The target is 7-carboxy-7-deazaguanine synthase (QueE) from Hyperthermus butylicus, or possibly one domain of it. The site is made largely of loops and neighbouring helices, with a mixture of charged and nonpolar side chains. The binder is a helical miniprotein of 84 residues that meets this site mainly through its first and third helices.

Target sequence: MSRSARRKTSALNTVLRVVEVFASIQGEGPFTGTYSVFVRLAGCNLRCPFCDTRYAWSLEAGKPLGVEELVEEIARYEPSLVVITGGEPLLQRHPLNSLVEGLESLGLRVQLETNGILPAPARDEQLWRVYHVVSPKDVPVRVPGAKLHPSWVDYARATGRAWFKFLVANEQHVREVAEYVAKLGIPRSRVYIMPLTPEKLDMKELLELHSRIASLAVKWRLNFSPRLHLLVQLP

Starting binder: SPEDVIEEIDETLREVWELVAKADEAERQGKLEKAERYQREALELMRKAAELARRIGHEELEREIREYIEQIERLIEIIRKARR

A model of the two together, with the target as the first chain:
């Protein structure tokens, strides 16, 4: 049960702007294949040209939901993993920490997806204890305004709870990622390369791209992330 | 030149997100007045970025920046309500 005994007259009713909540399979990164509930938060601090969730960019795209109600909704799915994504979830940092507290009080495992522009969690934040998949947008294809906050590297070292995932289309991109992570001191074991999928690939092309990028991951001794949900046609 | 202006917008956007991060830290420490000041400074920089985009006629970039302005304005409103 969540800690619903918190004072309802506090300065804020803790509210998140939520675009959608749905069950699916985590298709990317270290938790690929896990039965998950996705919580897509509204608002983003980037406008990536390759974003496939543009509908979450505006804070107005989200409906206001109370954190306690959201925890109860998520729990009814009986998820193996709760994936908090968006937009950029860290734009709603204060109520996000409250959501994490509620989910963890029920023993639910949580993963955050972030572009890493805003800092990694502090030790006294509830977000400190969850898993993070960080997708920097300043390499190999640099998005204006993007810059990975250096605290994410320190956080990954201190906790072992962060991984770094990069969209790549070819070996030149992989070389750029390898140089970038080496300069930042990010160990290879924490790095995933993932296919940058154009919008109009048929299944054969999608598989060929996965095969090519996976081969590059082996060659460069990096982890490979599929886009499994695309391969199996799930949301 | 338009390229120089776009680079200035890019640097300005990076500064905005640094200020938002400072506001988040101040809020976490319970320093709500300081959090609001950081967000207002972020808002002023974002308005500068919007005017730069307008000046070079980059309508899509200007529209995107004005969406960021709306987001920051709501963050300021939330902080102001929490201070009361």
């Amino acid at each position: 049960m969540s800690r619903s005994a918190r004072r309802k007259t506090s300065a804020l009713n803790t509210v998140l702007r939520v675009v959608e909540v749905f069950a699916s399979i985590q298709g990317e990164g270290p938790f690929t294949g896990t039965y998950s509930v996705f919580v897509r938060l509204a608002g983003c601090n980037l406008r990536c040209p390759f974003c496939d969730t543009r509908y979450a960019w505006s804070l107005e795209a989200g409906k206001p939901l109370g954190v306690e109600e959201l925890v109860e909704e998520i729990a009814r799915y009986e998820p193996s993993l709760v994936v908090i994504t968006g937009g950029e979830p860290l734009l709603q940092r204060h109520p996000l920490n409250s959501l994490v507290e509620g989910l963890e009080s029920l023993g639910l495992r949580v993963q955050l997806e972030t572009n890493g522009i805003l800092p990694a969690p502090a030790r006294d934040e509830q977000l400190w204890r969850v898993y993070h998949v960080v997708s920097p947008k300043d390499v190999p294809v640099r998005v204006p305004g993007a810059k990975l906050h250096p605290s994410w590297v320190d956080y990954a070292r201190a906790t072992g709870r962060a991984w770094f995932k990069f969209l790549v289309a070819n070996e030149q991109h992989v070389r750029e990622v390898a140089e970038y992570v080496a300069k930042l001191g990010i160990p290879r074991s924490r790095v995933y390369i993932m296919p940058l999928t154009p919008e109009k690939l048929d299944m054969k092309e999608l598989l060929e791209l996965h095969s090519r990028i996976a081969s590059l991951a082996v060659k460069w001794r990096l982890n490979f992330s599929p886009r499994l949900h695309l391969l199996v046609q799930l949301p | 030149s338009p390229e120089d202006v776009i680079e200035e917008i890019d640097e300005t956007l990076r500064e905005v997100w640094e200020l938002v991060a400072k506001a988040d830290e101040a809020e976490r420490q319970g320093k709500l007045e300081k959090a609001e000041r950081y967000q207002r400074e972020a808002l002023e920089l974002m308005r500068k970025a919007a005017e730069l985009a307008r000046r070079i006629g980059h309508e899509e970039l200007e529209r995107e920046i004005r969406e960021y302005i709306e987001q920051i304005e709501r963050l300021i409103e939330i902080i102001r309500k929490a201070r009361r």

All structures and changes in binding described here are computed predictions, and none has been checked by experiment. Each mutant is compared with the working design, the best one so far, which at first is the starting binder. Substitutions are always in the binder.

Problem: What does Gln29→Thr + Tyr68→Leu do? Gln29, on helix 1, has no lasting contact with the target. Tyr68, on helix 3, lies against target Asn45, Leu46 and Arg47 and hydrogen-bonds to the Arg47 backbone.

Solution: The mutant scores about level with the working design, and neither substitution is kept. Thr29 also stays clear of the target, while Leu68 touches only Asn45. Other contacts come and go, including a new salt bridge from binder Glu7 to target Arg142. Gains may offset losses, but the effects of the two substitutions cannot be separated.

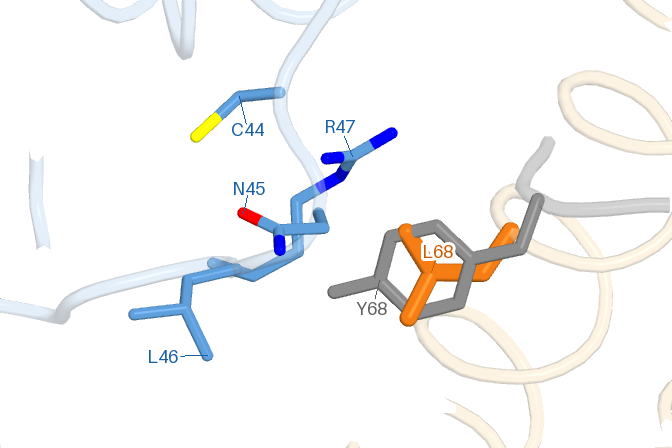
Tyr68→Leu beside target Cys44, Asn45, Leu46 and Arg47, with the old side chain in gray, the new one in orange and target residues in blue. Here and below, any dashes link polar atoms that lie close in one sampled model; only those that persist from model to model count as bonds in the text.

Problem: Glu67, on helix 3, forms a salt bridge with target Arg47. How does Glu67→Asn fare?

Solution: It scores far below the working design and is dropped. The binder can no longer be placed on the target with confidence, so its new contacts are unknown. Asparagine is shorter than glutamate and neutral, which suggests that a negative charge within reach of Arg47 matters.

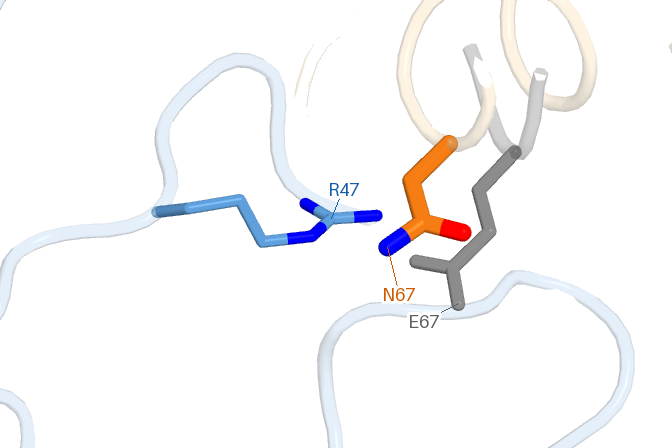
Glu67→Asn shown with target Arg47.

Problem: What follows from Tyr68→Trp alone? The tyrosine rests along the target loop from Asn45 to Arg47 and hydrogen-bonds to its backbone.

Solution: This substitution is predicted to weaken binding greatly, so Tyr68 stays. No reliable bound arrangement emerges. Since the smaller leucine is tolerated, at least alongside Gln29→Thr, losing the tyrosine's hydrogen bond is unlikely to be the whole cause. The larger indole ring may simply not fit against this loop.

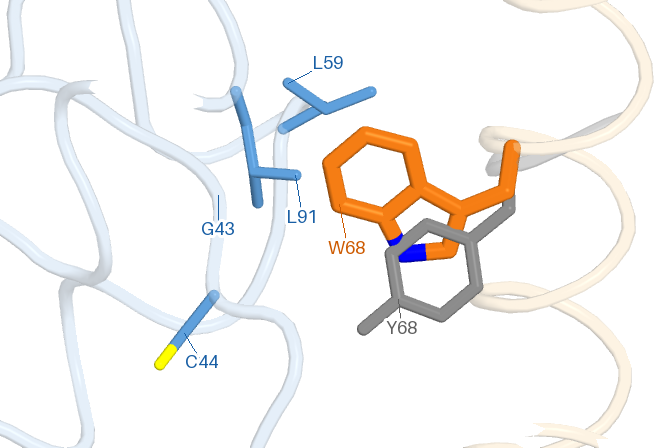
Tyr68→Trp with target Gly43, Cys44, Leu59 and Leu91, the old binder overlaid on the new pose.

Problem: Trp17, on helix 1, sits against target Asn45 and Ile117 and hydrogen-bonds to the Asn45 backbone. What is the effect of Trp17→Met?

Solution: The mutant scores far below the working design and is set aside, with a modelled complex too uncertain to interpret. Methionine is hydrophobic, but it has neither the broad, rigid ring nor the NH donor of tryptophan. Either or both probably help to anchor the helix.

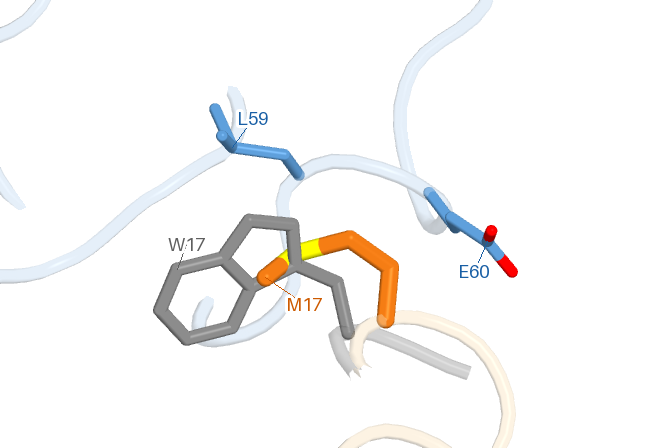
Trp17→Met with target Leu59 and Glu60, the old binder superimposed on the new pose.

Problem: How does Arg14→Gln compare? Arg14, on helix 1, touches target Gly145 and lies near target Arg142, which is also positively charged.

Solution: It is predicted to strengthen binding, and this mutant becomes the working design. Gln14 keeps the Gly145 contact and adds target Lys147, while binder Leu13 settles against target Pro144. The likely reason is that glutamine removes the repulsion from Arg142 while still offering the loop a long, polar side chain.

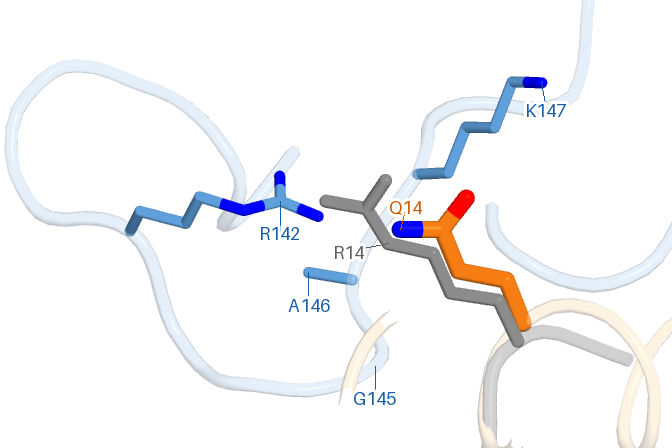
Arg14→Gln beside target Arg142, Gly145, Ala146 and Lys147.

Problem: Farther along helix 1, Asp24 rests against target Arg93. What happens with Asp24→Phe?

Solution: Predicted binding is essentially unchanged, and the substitution is not kept. Phe24 touches target Leu91 and Leu118 as well as Arg93, and binder Asp10 gains a contact with target Pro144. The contacts do not explain why no benefit follows, though fitting in a bulky ring may carry a cost.

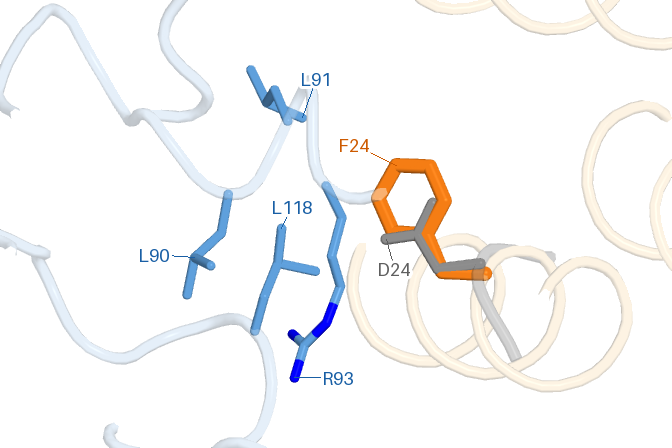
Asp24→Phe among target Leu90, Leu91, Arg93 and Leu118.

Problem: What does Asp24→Val do to the same aspartate beside target Arg93?

Solution: This mutant scores below the working design, which stays as it is. Val24 touches only Arg93. Elsewhere, binder Gln71 loses contact with target Leu59, and binder Arg84 comes near the similarly charged target Lys8. Valine probably gives up a charge that suits Arg93 without being long enough to reach the nearby leucines.

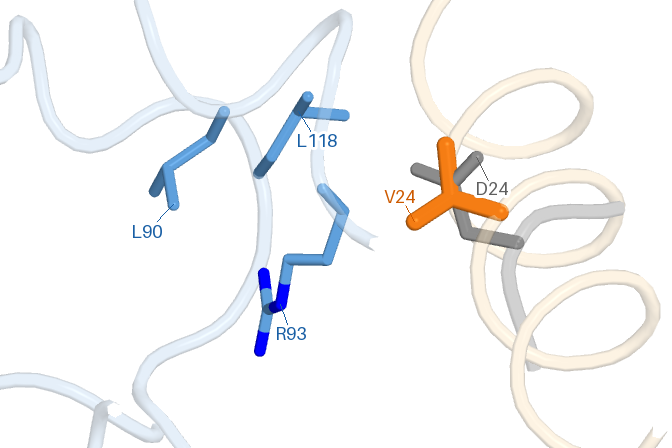
Asp24→Val with target Leu90, Arg93 and Leu118.

Problem: Arg28, near the end of helix 1, makes a salt bridge to target Asp124 and leans on target Glu125. Where does Arg28→Asn rank?

Solution: It is predicted to weaken binding sharply, so Arg28 is retained. The mutant has no dependable placement on the target. A short, neutral asparagine presumably cannot replace the reach and positive charge that arginine brings to this acidic loop.

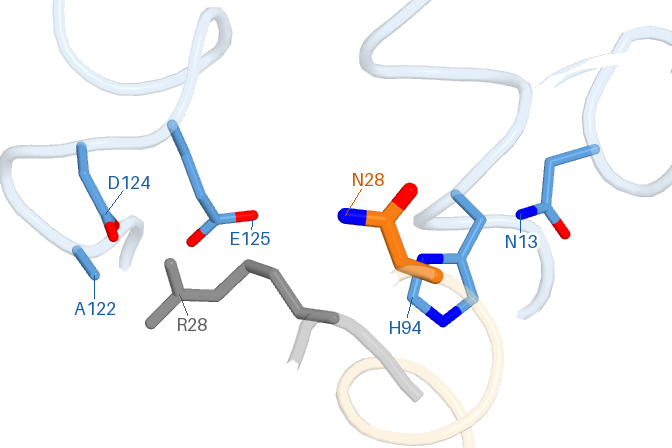
Arg28→Asn with target Asn13, His94, Ala122, Asp124 and Glu125.

Problem: The working design has Asp24 against target Arg93. What comes of Asp24→Leu?

Solution: The mutant scores above the working design and takes its place. Leu24 leaves Arg93 and nestles against target Leu91 and Leu118. Leucine seems long enough to reach a nonpolar patch that valine misses. Phenylalanine reaches it too without a gain, so shape probably matters as well as hydrophobicity.

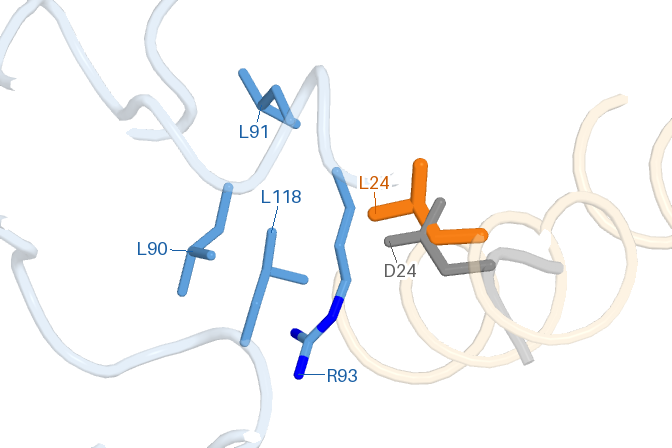
Asp24→Leu among target Leu90, Leu91, Arg93 and Leu118.

Problem: Gln71, on helix 3, hydrogen-bonds to the backbone of target Cys44. How does Gln71→Tyr turn out?

Solution: Tyrosine is predicted to weaken binding and is not adopted. It exchanges the hydrogen bond for contact with target Leu59 and Leu91. Binder Leu24, Glu27 and Arg28 now meet target His94, but Leu24 loses target Leu118, and binder Arg74 and Leu75 lose Leu59. This rearrangement suggests that the large ring pushes the binder out of its former fit.

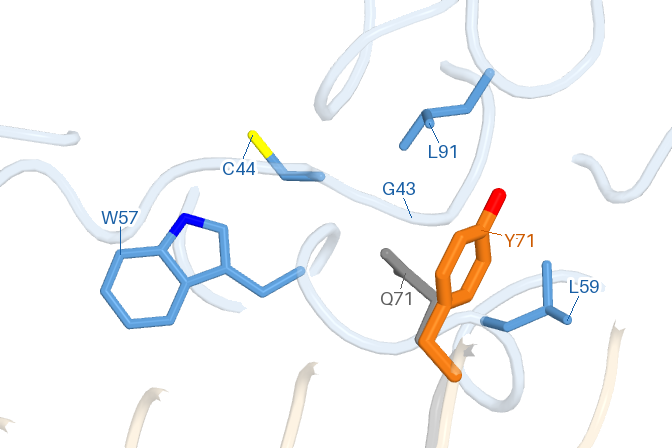
Gln71→Tyr beside target Gly43, Cys44, Trp57, Leu59 and Leu91.

Problem: What about Gln71→Leu, which replaces the same glutamine bonded to the target's Cys44 backbone?

Solution: It scores slightly above the working design and is carried forward. Leu71 also gives up the hydrogen bond and touches target Leu59 and Leu91, but less changes around it: binder Glu67 adds close contact with target Arg47, and binder Leu75 loses Leu59. Leucine probably covers this nonpolar surface without the crowding caused by tyrosine.

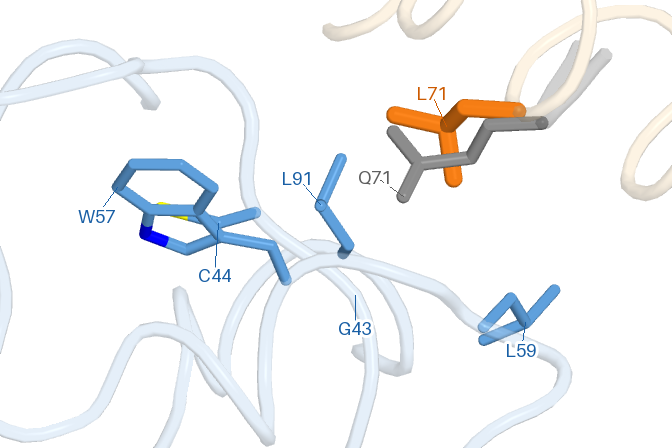
Gln71→Leu beside target Gly43, Cys44, Trp57, Leu59 and Leu91.

Problem: Asp10, on helix 1, forms a salt bridge with target Arg142 and a hydrogen bond to the backbone of target Gly145. What does Asp10→Asn change?

Solution: The mutant and the working design score about alike, and Asp10 remains. Asn10 loses the salt bridge but preserves the hydrogen bond, and binder Gln14 gains one to the backbone of target Ala146. Binder Leu61 and Arg74 part from target Pro144 and Leu59, respectively. The salt bridge may contribute little, or the new hydrogen bond may make up for it.

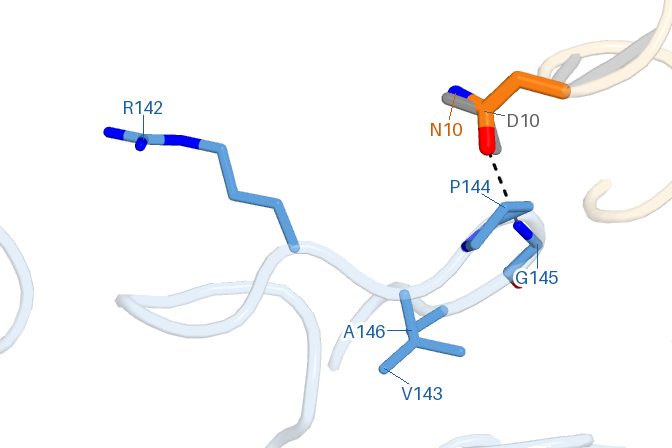
Asp10→Asn along the target loop from Arg142 to Ala146.

Problem: Arg84, at the binder's C terminus, only grazes target Lys8. What is the result of Arg84→Tyr?

Solution: Predicted binding hardly moves, and the working design stands. Tyr84 finds no stable partner on the target. Binder Leu24 and Glu27 pick up target Arg93 and His94, respectively, while binder Ala82 loses target Leu12. This position is probably too peripheral to matter much.

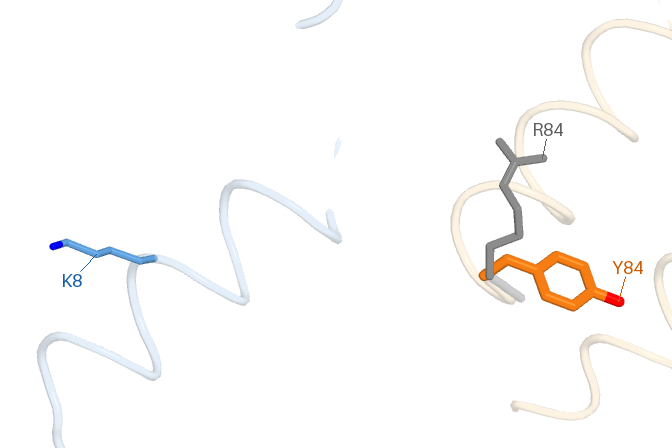
Arg84→Tyr shown with target Lys8.

Problem: Arg74, on helix 3, lies against target Leu59 and Glu60, forms a salt bridge with the latter and sits near the positive target Arg17. How does Arg74→His do?

Solution: It scores on a par with the working design and is not taken up. His74 still touches Leu59 and Glu60, with a hydrogen bond replacing the salt bridge. Binder Leu24, Leu61 and Ala82 lose target Leu91, Pro144 and Leu12, respectively. Less repulsion from Arg17 may balance these losses.

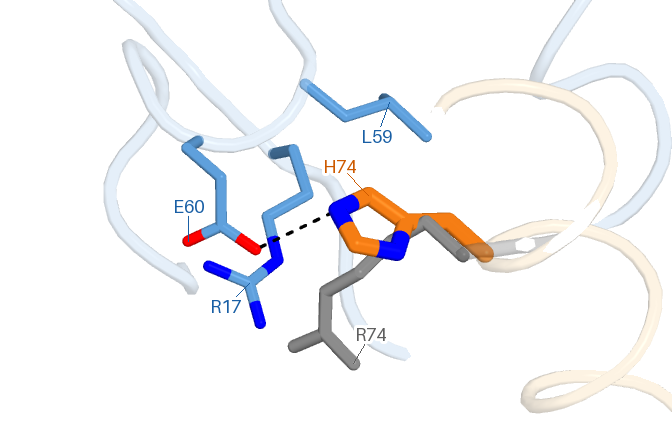
Arg74→His with target Arg17, Leu59 and Glu60.

The best design in the series carries Arg14→Gln + Asp24→Leu + Gln71→Leu. It scores far above the starting binder, and its interface is predicted with confidence.

Final binder: SPEDVIEEIDETLQEVWELVAKALEAERQGKLEKAERYQREALELMRKAAELARRIGHEELEREIREYIELIERLIEIIRKARR

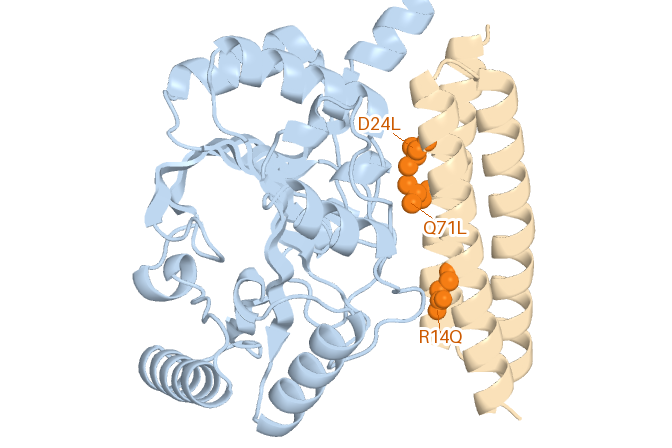
The whole final complex, with the target in pale blue, the binder in pale orange and the side chains that differ from the start as orange spheres.

Against this target, the predictions favor a binder anchored by Trp17, Arg28 and Glu67. These supply an aromatic hydrogen-bond donor at target Asn45 and Ile117, a long positive side chain at target Asp124 and Glu125, and a negative one at target Arg47. Binder Tyr68 suits the same loop as Glu67, although leucine appears tolerable there. Around these anchors, the predictions favor a neutral glutamine at binder position 14, near target Arg142 and Lys147, and leucines at positions 24 and 71 for the nonpolar surface of target Leu59, Leu91 and Leu118, with only a slight advantage at 71. Binder positions 10, 74 and 84 tolerate the substitutions tried.

They argue against replacing the anchors with smaller side chains that lack their ring or charge, and against a positive charge at binder position 14. Nonpolar side chains also seem to need the appropriate size: valine appears too short at 24, phenylalanine adds nothing there, and tryptophan at 68 and tyrosine at 71 appear too bulky.